User: What are the target and the starting design, and how do they sit together?

Reply: The target is a CobE/GbiG C-terminal domain-containing protein from Rhodococcus, possibly just one domain of it.

Target sequence: MTDRVVAGVGASSNAPIDGIVDAILAVVGADRTLVSVATIDTKADVLAPVAAALGVSSTSWTAEQLNRVSVPNPSARVRRETGTASVAEAAATLGSGGGRVVTPKTNIGAVSIALACAVD

Starting nanobody: QVQLQESGGGLVQAGGSLRLSCTASGRDLKLYPMGWFRQAPGKEREFVATVTYKGLKTDYADSVKGRFTISRDNAKNTVYLQMNSLKPEDTAVYYCAAGNSAETRLLSLMDYWGQGTQVTVSS

In silico complex, binder last:
């Protein structure tokens, strides 16, 4: 059985939508099943067409919500820009229902992707 | 201006096969879910099948599962519907549609529609 995962997405303001889609696909790979995507609430409109292309649902989370989550790879730069230390890892965790990060933050161009196992 | 153009409809005997094509022009729709809907005389338009970017997800109405196969060729901006084991109940106008939403069964969320192609299945 393949793992069911949620992709947490951090992206710069100008990341193109097809670039985000392809980054998620690259990180998820063939051995996992993507069930949803998640990001910070200020990027919800960027993420909606990403979710449509991937055929999955999306969630968005405030910086305060993301800050409550302990993450493997915090970033001072991301904290300055967003108010939370890691968008990708925290959003993956929250979007998964509190699942563990199974793929830590991976940077592909202007996009950061992390995966967390979906909690049933 | 975005256009979706269907082709491949026609008259076929029950048990036969047809392949529908839908080619998109005027906008790059590679990231859009695309699909097929149909409308039989006197009935509401209904969902048939949908396919997402690179064929990553497909979905089918229960009435066509196992008989119809949807696929897509992004290089040609084309979506196909292979229709096998056709029944008289499949007689309808088939419409291609594209919508920028994960809710691919909902007619109201489709942004673009084709003009339709007639499929007639005789007994």
């Amino acid at each position: 059985m393949t793992d069911r995962v949620v992709a947490g997405v951090g992206a710069s303001s100008n990341a193109p939508i097809d670039g985000i889609v392809d980054a998620i696909l690259a990180v998820v790979g063939a051995d996992r099943t993507l069930v949803s995507v998640a990001t910070i609430d200020t990027k919800a409109d960027v993420l909606a067409p990403v979710a449509a292309a991937l055929g999955v649902s999306s969630t968005s989370w405030t910086a305060e919500q993301l800050n409550r989550v302990s993450v493997p790879n915090p970033s001072a730069r991301v904290r300055r820009e967003t108010g939370t230390a890691s968008v990708a890892e925290a959003a993956a965790t929250l979007g998964s229902g509190g699942g563990r990060v199974v793929t830590p933050k991976t940077n592909i161009g202007a996009v950061s992707i992390a995966l967390a196992c979906a909690v049933d | 201006q975005v256009q979706l153009q269907e082709s491949g409809g026609g008259l076929v005997q029950a048990g036969g096969s047809l392949r529908l094509s839908c080619t998109a022009s005027g906008r790059d729709l590679k990231l859009y879910p695309m699909g097929w809907f149909r409308q039989a005389p006197g009935k509401e338009r209904e969902f048939v099948a949908t396919v997402t970017y690179k064929g990553l997800k497909t979905d089918y109405a229960d009435s066509v599962k196992g008989r119809f196969t949807i696929s897509r060729d992004n290089a040609k901006n084309t979506v196909y519907l292979q229709m096998n084991s056709l029944k008289p109940e499949d007689t309808a106008v088939y419409y291609c549609a594209a919508g920028n939403s994960a809710e691919t069964r909902l007619l109201s969320l489709m942004d673009y529609w084709g003009q339709g192609t007639q499929v007639t299945v005789s007994s």

Residues are numbered sequentially along each chain, without an antibody scheme. All structures and binding changes here are computed predictions, not measurements.

The binder sits against helical residues and an adjoining loop. In CDR1, Lys30 forms a salt bridge with target Asp18, Leu31 rests on target Ile17, Asp18 and Ala53, and Pro33 on target Ala52. In CDR2, Tyr53 lies against target Val21 and Ala53, Lys54 pairs with target Asp22, Leu56 meets target Leu25, and Lys57 reaches target Gly55. The best design so far, initially this one, is the reference for each variant.

User: Is K57S, in CDR2, predicted to improve on the reference?

Reply: No, it is a large step backward. Lys57 hydrogen-bonds to the backbone of target Gly55, and serine is probably too short to do so. The variant has no reliable modelled placement, so its contacts are unknown.

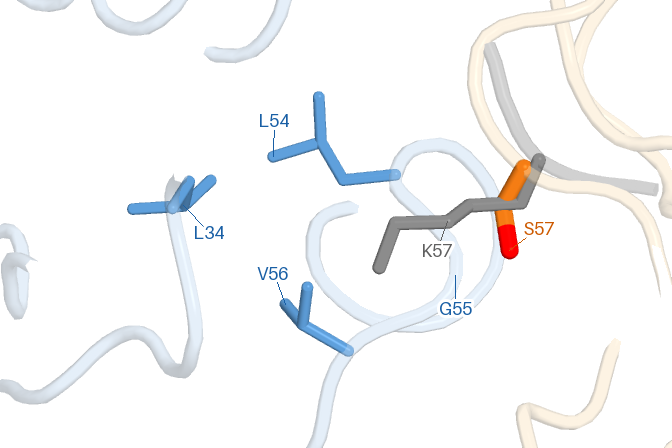
The K57S site, with the old side chain gray, the new one orange, and target Leu34, Leu54, Gly55 and Val56 blue. Only one of the repeated predictions is pictured each time, with dashes for its possible hydrogen bonds; the description keeps to bonds found in a majority of the models.

User: Would Y53I bind more weakly or more strongly?

Reply: Much more weakly, the prediction says. Besides packing, Tyr53 hydrogen-bonds to target Asp22 and, backbone to backbone, to target Ala53. Isoleucine lacks both ring and hydroxyl, which may be why no convincing complex emerges.

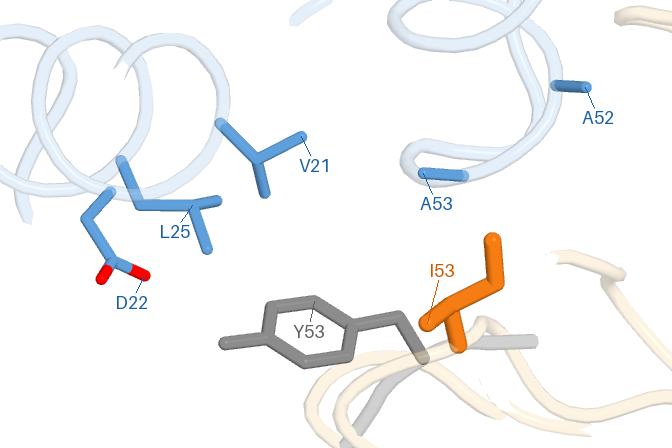
Y53I beside target Val21, Asp22, Leu25, Ala52 and Ala53.

User: Could K54R with L56P give a tighter hold?

Reply: No, a far looser predicted hold, with no dependable pose. Arginine keeps the charge that pairs with target Asp22 but changes its geometry, while proline could bend CDR2 away from target Leu25. Either might be responsible.

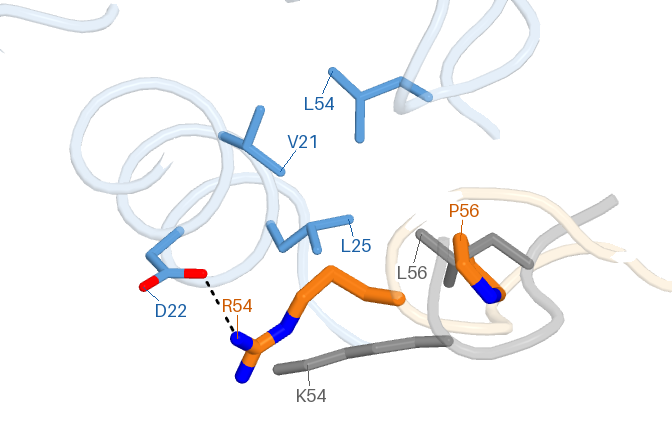
K54R and L56P with target Val21, Asp22, Leu25 and Leu54.

User: Is L56S plus N100Q, in CDR3, an improvement?

Reply: No, a large predicted setback, leaving the binder's position uncertain. Asn100 only grazes target Pro49 and Ala52, whereas Leu56 makes a hydrophobic contact with target Leu25. Polar serine seems the likelier cause, but neither mutation is isolated.

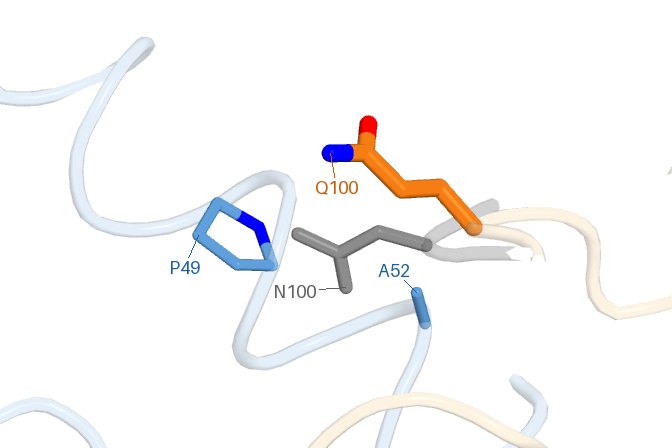
N100Q near target Pro49 and Ala52.

User: Would N100G weaken or strengthen binding?

Reply: Probably neither; the prediction is roughly equal. Glycine still brushes target Pro49 and Ala52, now also Ala48, and Lys57 gains packing on target Gly55. The asparagine side chain apparently contributes little. The starting design remains the reference.

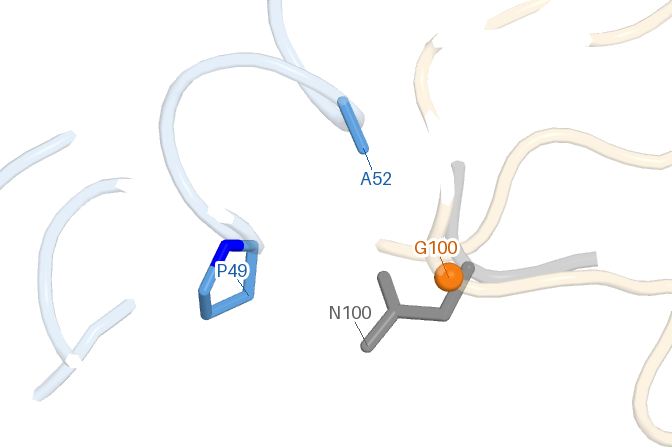
N100G near target Pro49 and Ala52.

User: Could L56V with L109A, in CDR3, tighten the hold?

Reply: Yes, the modelled hold is tighter, and this becomes the reference. The binder's Val56 keeps the contact with target Leu25, so a smaller hydrophobic group seems sufficient. Position 109 has no lasting target contact before or after, while binder Ala102 newly settles on target Gly55. The credit cannot be divided.

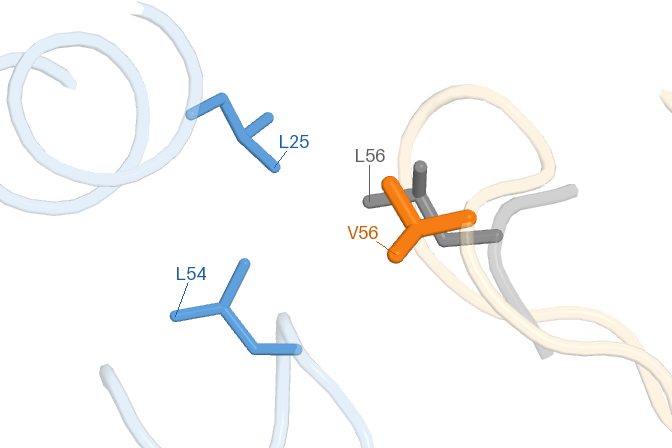
L56V beside target Leu25 and Leu54.

User: Does Y32W in CDR1, with A102P in CDR3, improve on that?

Reply: Yes, it is a predicted improvement, and both are kept. Where Ala102 meets only target Gly55, Pro102 also meets target Ala52 and Val56. Its ring may add nonpolar surface and stiffen the loop. Neither residue at 32 steadily touches the target, though tryptophan could help indirectly.

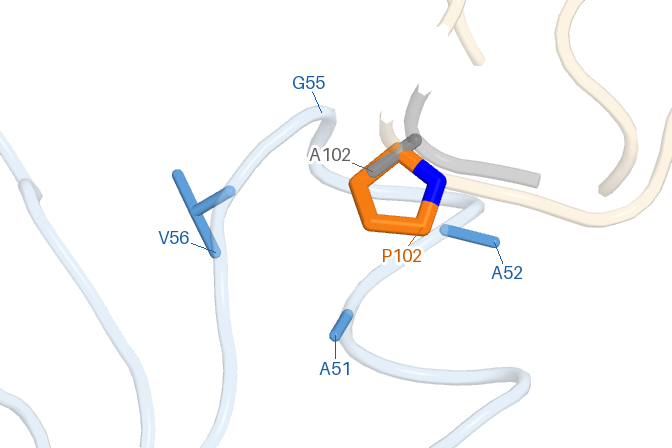
A102P with target Ala51, Ala52, Gly55 and Val56.

User: Would K54L with P102V bind more weakly or more strongly?

Reply: Far more weakly, by prediction, and without a trustworthy arrangement. Leucine cannot form the salt bridge to target Asp22, and valine lacks the ring that lies on target Ala52, Gly55 and Val56. Either loss could matter.

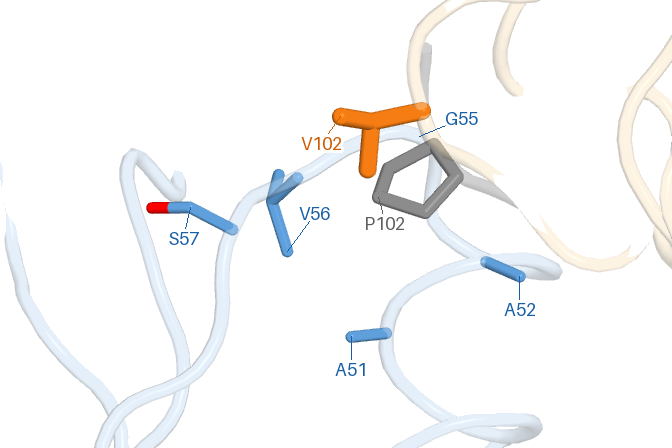
P102V with target Ala51, Ala52, Gly55, Val56 and Ser57.

User: Could T52V, in CDR2, give a tighter hold?

Reply: Yes, a tighter computed hold, making it the new reference. Thr52 only skims target Ala52 through Gly55, whereas Val52 packs against target Leu54. Swapping a hydroxyl for a methyl at nearly the same size plausibly suits this nonpolar spot.

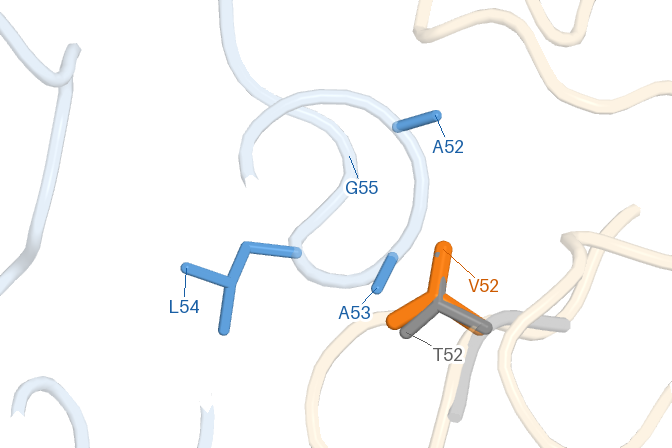
T52V against target Ala52, Ala53, Leu54 and Gly55.

User: Is V52I an improvement?

Reply: No, a large predicted step backward, with no reliable placement. Isoleucine is hydrophobic too but one carbon larger, suggesting little spare room where valine meets target Leu54.

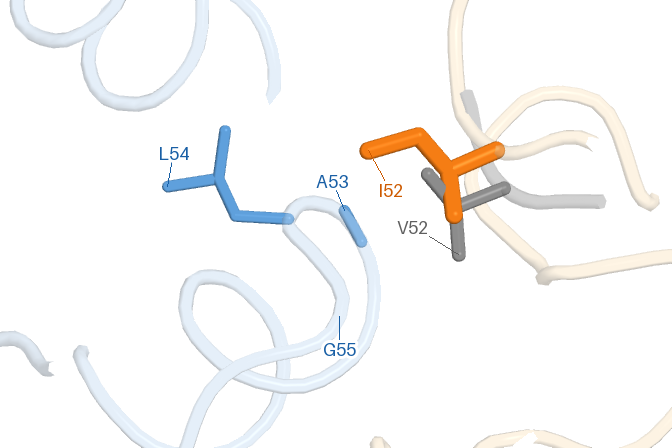
V52I beside target Ala53, Leu54 and Gly55.

User: Would P33I with S101D, in CDR3, weaken or strengthen binding?

Reply: The prediction is much weaker, and the pose is unresolved. Pro33 rests on target Ala52, which Ser101 just brushes. Isoleucine may reshape CDR1, or aspartate may put a charge against nonpolar surface; the pair cannot distinguish these.

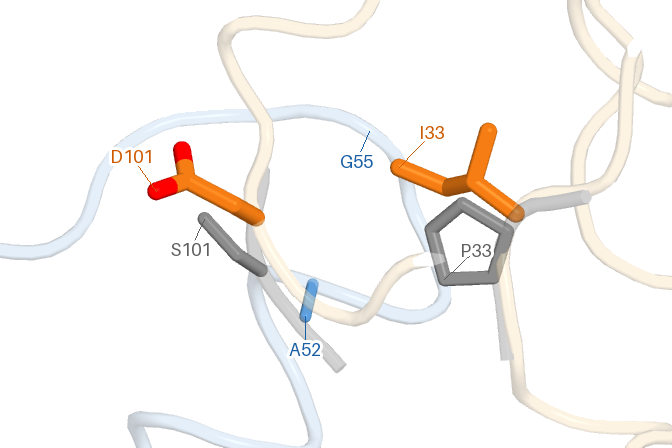
P33I and S101D with target Ala52 and Gly55.

User: Could Y53R with N100K tighten the hold?

Reply: No, the expected hold is far looser, with no credible complex. In the reference, Tyr53 keeps its hydrogen bonds and covers target Val21, Asp22, Leu25 and Ala53. Arginine might pair with the aspartate but is a poor substitute on that largely nonpolar patch. Lysine near target Pro49 and Ala52 may also hurt.

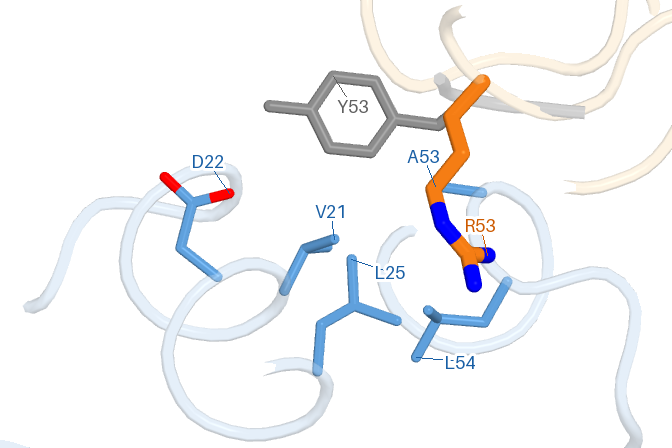
Y53R with target Val21, Asp22, Leu25, Ala53 and Leu54.

User: Does P33R with V52T improve on the reference?

Reply: No, it is predicted to be far worse. Arg33 loses proline's contact with target Ala52, and Thr52 leaves target Leu54, merely skimming Ala53 and Gly55. Tyr53 loses its backbone hydrogen bond and Pro102 its contact with target Ala52, although Lys30 gains packing on target Asp18. Threonine undoes an earlier gain, but arginine may add to the disruption.

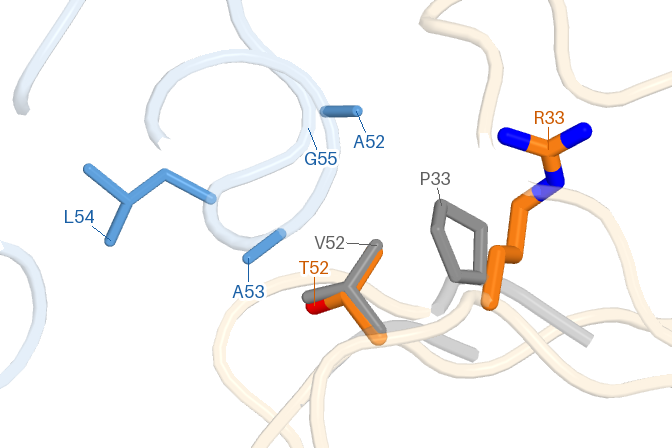
P33R and V52T with target Ala52, Ala53, Leu54 and Gly55.

User: Would Y53W with S101A bind more weakly or more strongly?

Reply: Much more weakly, as modelled, with no settled pose. Tryptophan is aromatic but bulkier, and lacks tyrosine's hydroxyl for target Asp22. Ser101 has only a glancing contact with target Ala52, so position 53 is the likelier, though unproven, cause.

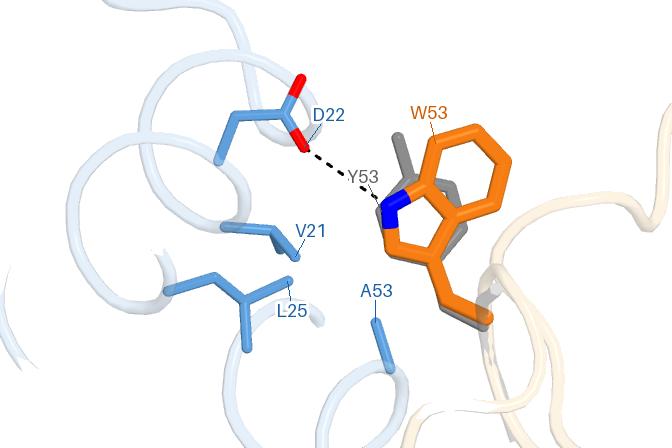
Y53W with target Val21, Asp22, Leu25 and Ala53.

User: Could P102M give a tighter hold?

Reply: No, a much looser predicted one. Pro102 in the reference sits on target Ala52 and Val56; methionine keeps Val56 but trades Ala52 for Ser57. That suggests proline's compact, rigid shape matters more than hydrophobic bulk.

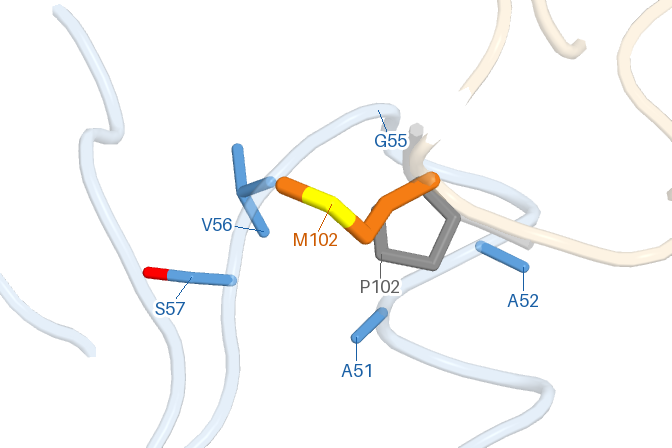
P102M with target Ala51, Ala52, Gly55, Val56 and Ser57.

User: Is Y53F with P102T an improvement?

Reply: No, a large computed decline, with the placement in doubt. Phenylalanine drops the hydroxyl available to target Asp22, and threonine replaces proline's ring with a partly polar group beside target Ala52 and Val56. With both changed, the hydroxyl's own worth stays unknown.

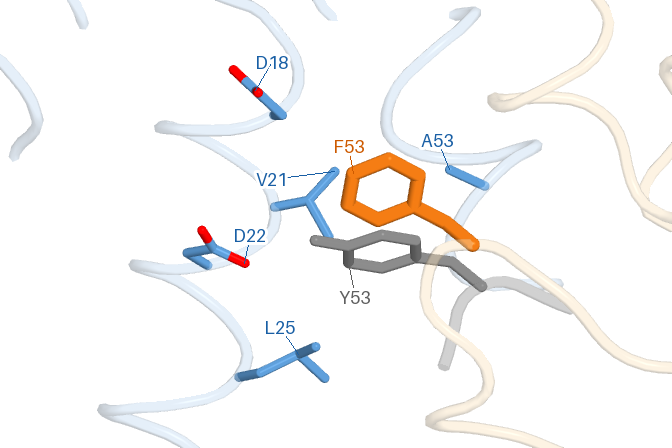
Y53F with target Asp18, Val21, Asp22, Leu25 and Ala53.

User: Would K54Y weaken or strengthen binding?

Reply: It is predicted to weaken it greatly, and no firm pose results. Uncharged tyrosine cannot keep the salt bridge to target Asp22. Since the arginine-containing variant also fares badly, lysine's shape may count alongside its charge.

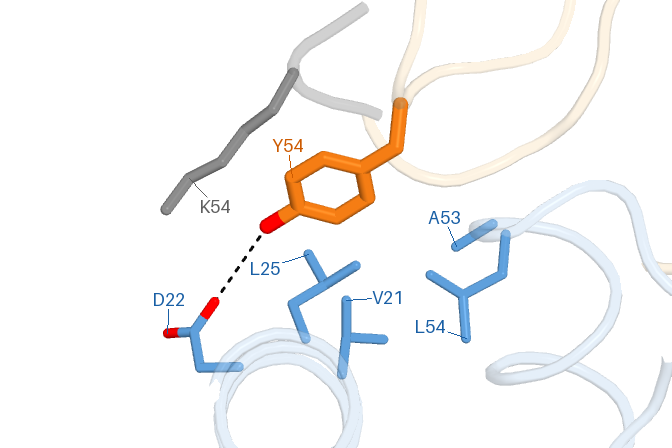
K54Y with target Val21, Asp22, Leu25, Ala53 and Leu54.

User: Could Y53S tighten the hold?

Reply: No, the modelled hold is far looser. Serine keeps the packing and backbone hydrogen bond with target Ala53 but loses target Val21, Asp22 and Leu25. Lys54 gains contact with that leucine, evidently too little to replace the ring and its hydroxyl.

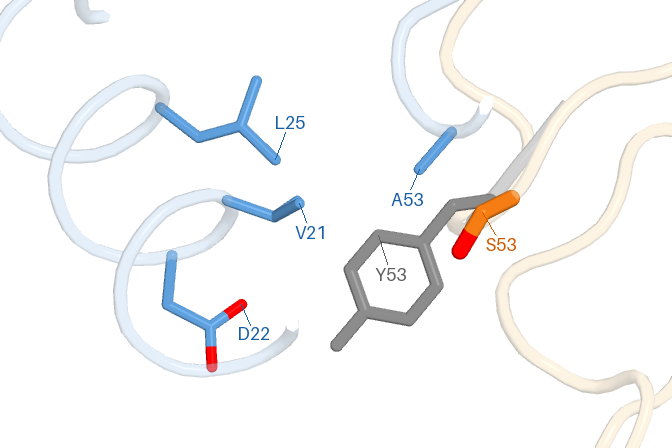
Y53S with target Val21, Asp22, Leu25 and Ala53.

User: Which design is best overall?

Reply: The one carrying Y32W, T52V, L56V, A102P and L109A. It is predicted to be far better than the start, with moderate confidence in its interface.

Final sequence: QVQLQESGGGLVQAGGSLRLSCTASGRDLKLWPMGWFRQAPGKEREFVATVVYKGVKTDYADSVKGRFTISRDNAKNTVYLQMNSLKPEDTAVYYCAAGNSPETRLLSAMDYWGQGTQVTVSS

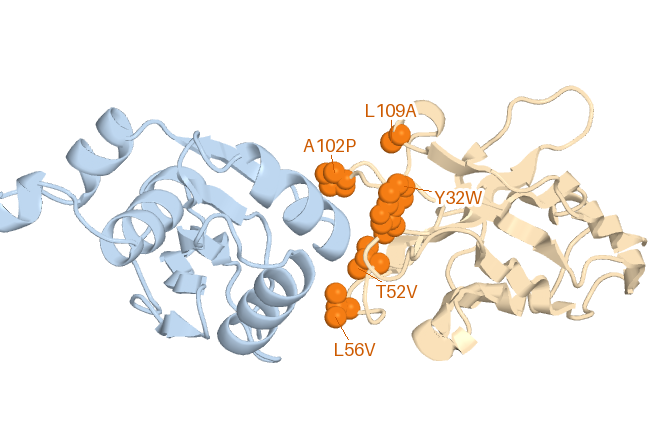
The final complex, with the target pale blue, the binder pale orange and side chains that differ from the start as orange spheres.

User: What does this target want from a binder?

Reply: The predictions favor a closely fitted CDR2. Tyr53 spans target Val21, Leu25 and Ala53 while hydrogen-bonding to target Asp22. Lys54 supplies a positive charge for that aspartate, and Lys57 a long donor for the backbone of target Gly55. Compact hydrophobic groups fill in around them: Val52 on target Leu54, Val56 on target Leu25, Pro33 on target Ala52, and Pro102 on target Ala52 and Val56. Leu31 adds contact with target Asp18 and Ala53, though it is never varied. Trp32 and Ala109 come along with other mutations, so their value is unclear.

The predictions argue against replacing Tyr53 or Lys54, shortening Lys57, making position 52 larger or polar, and putting a long, flexible chain at 102. Changes to Pro33, and serine or proline at 56, also look unfavorable, though only in paired mutations.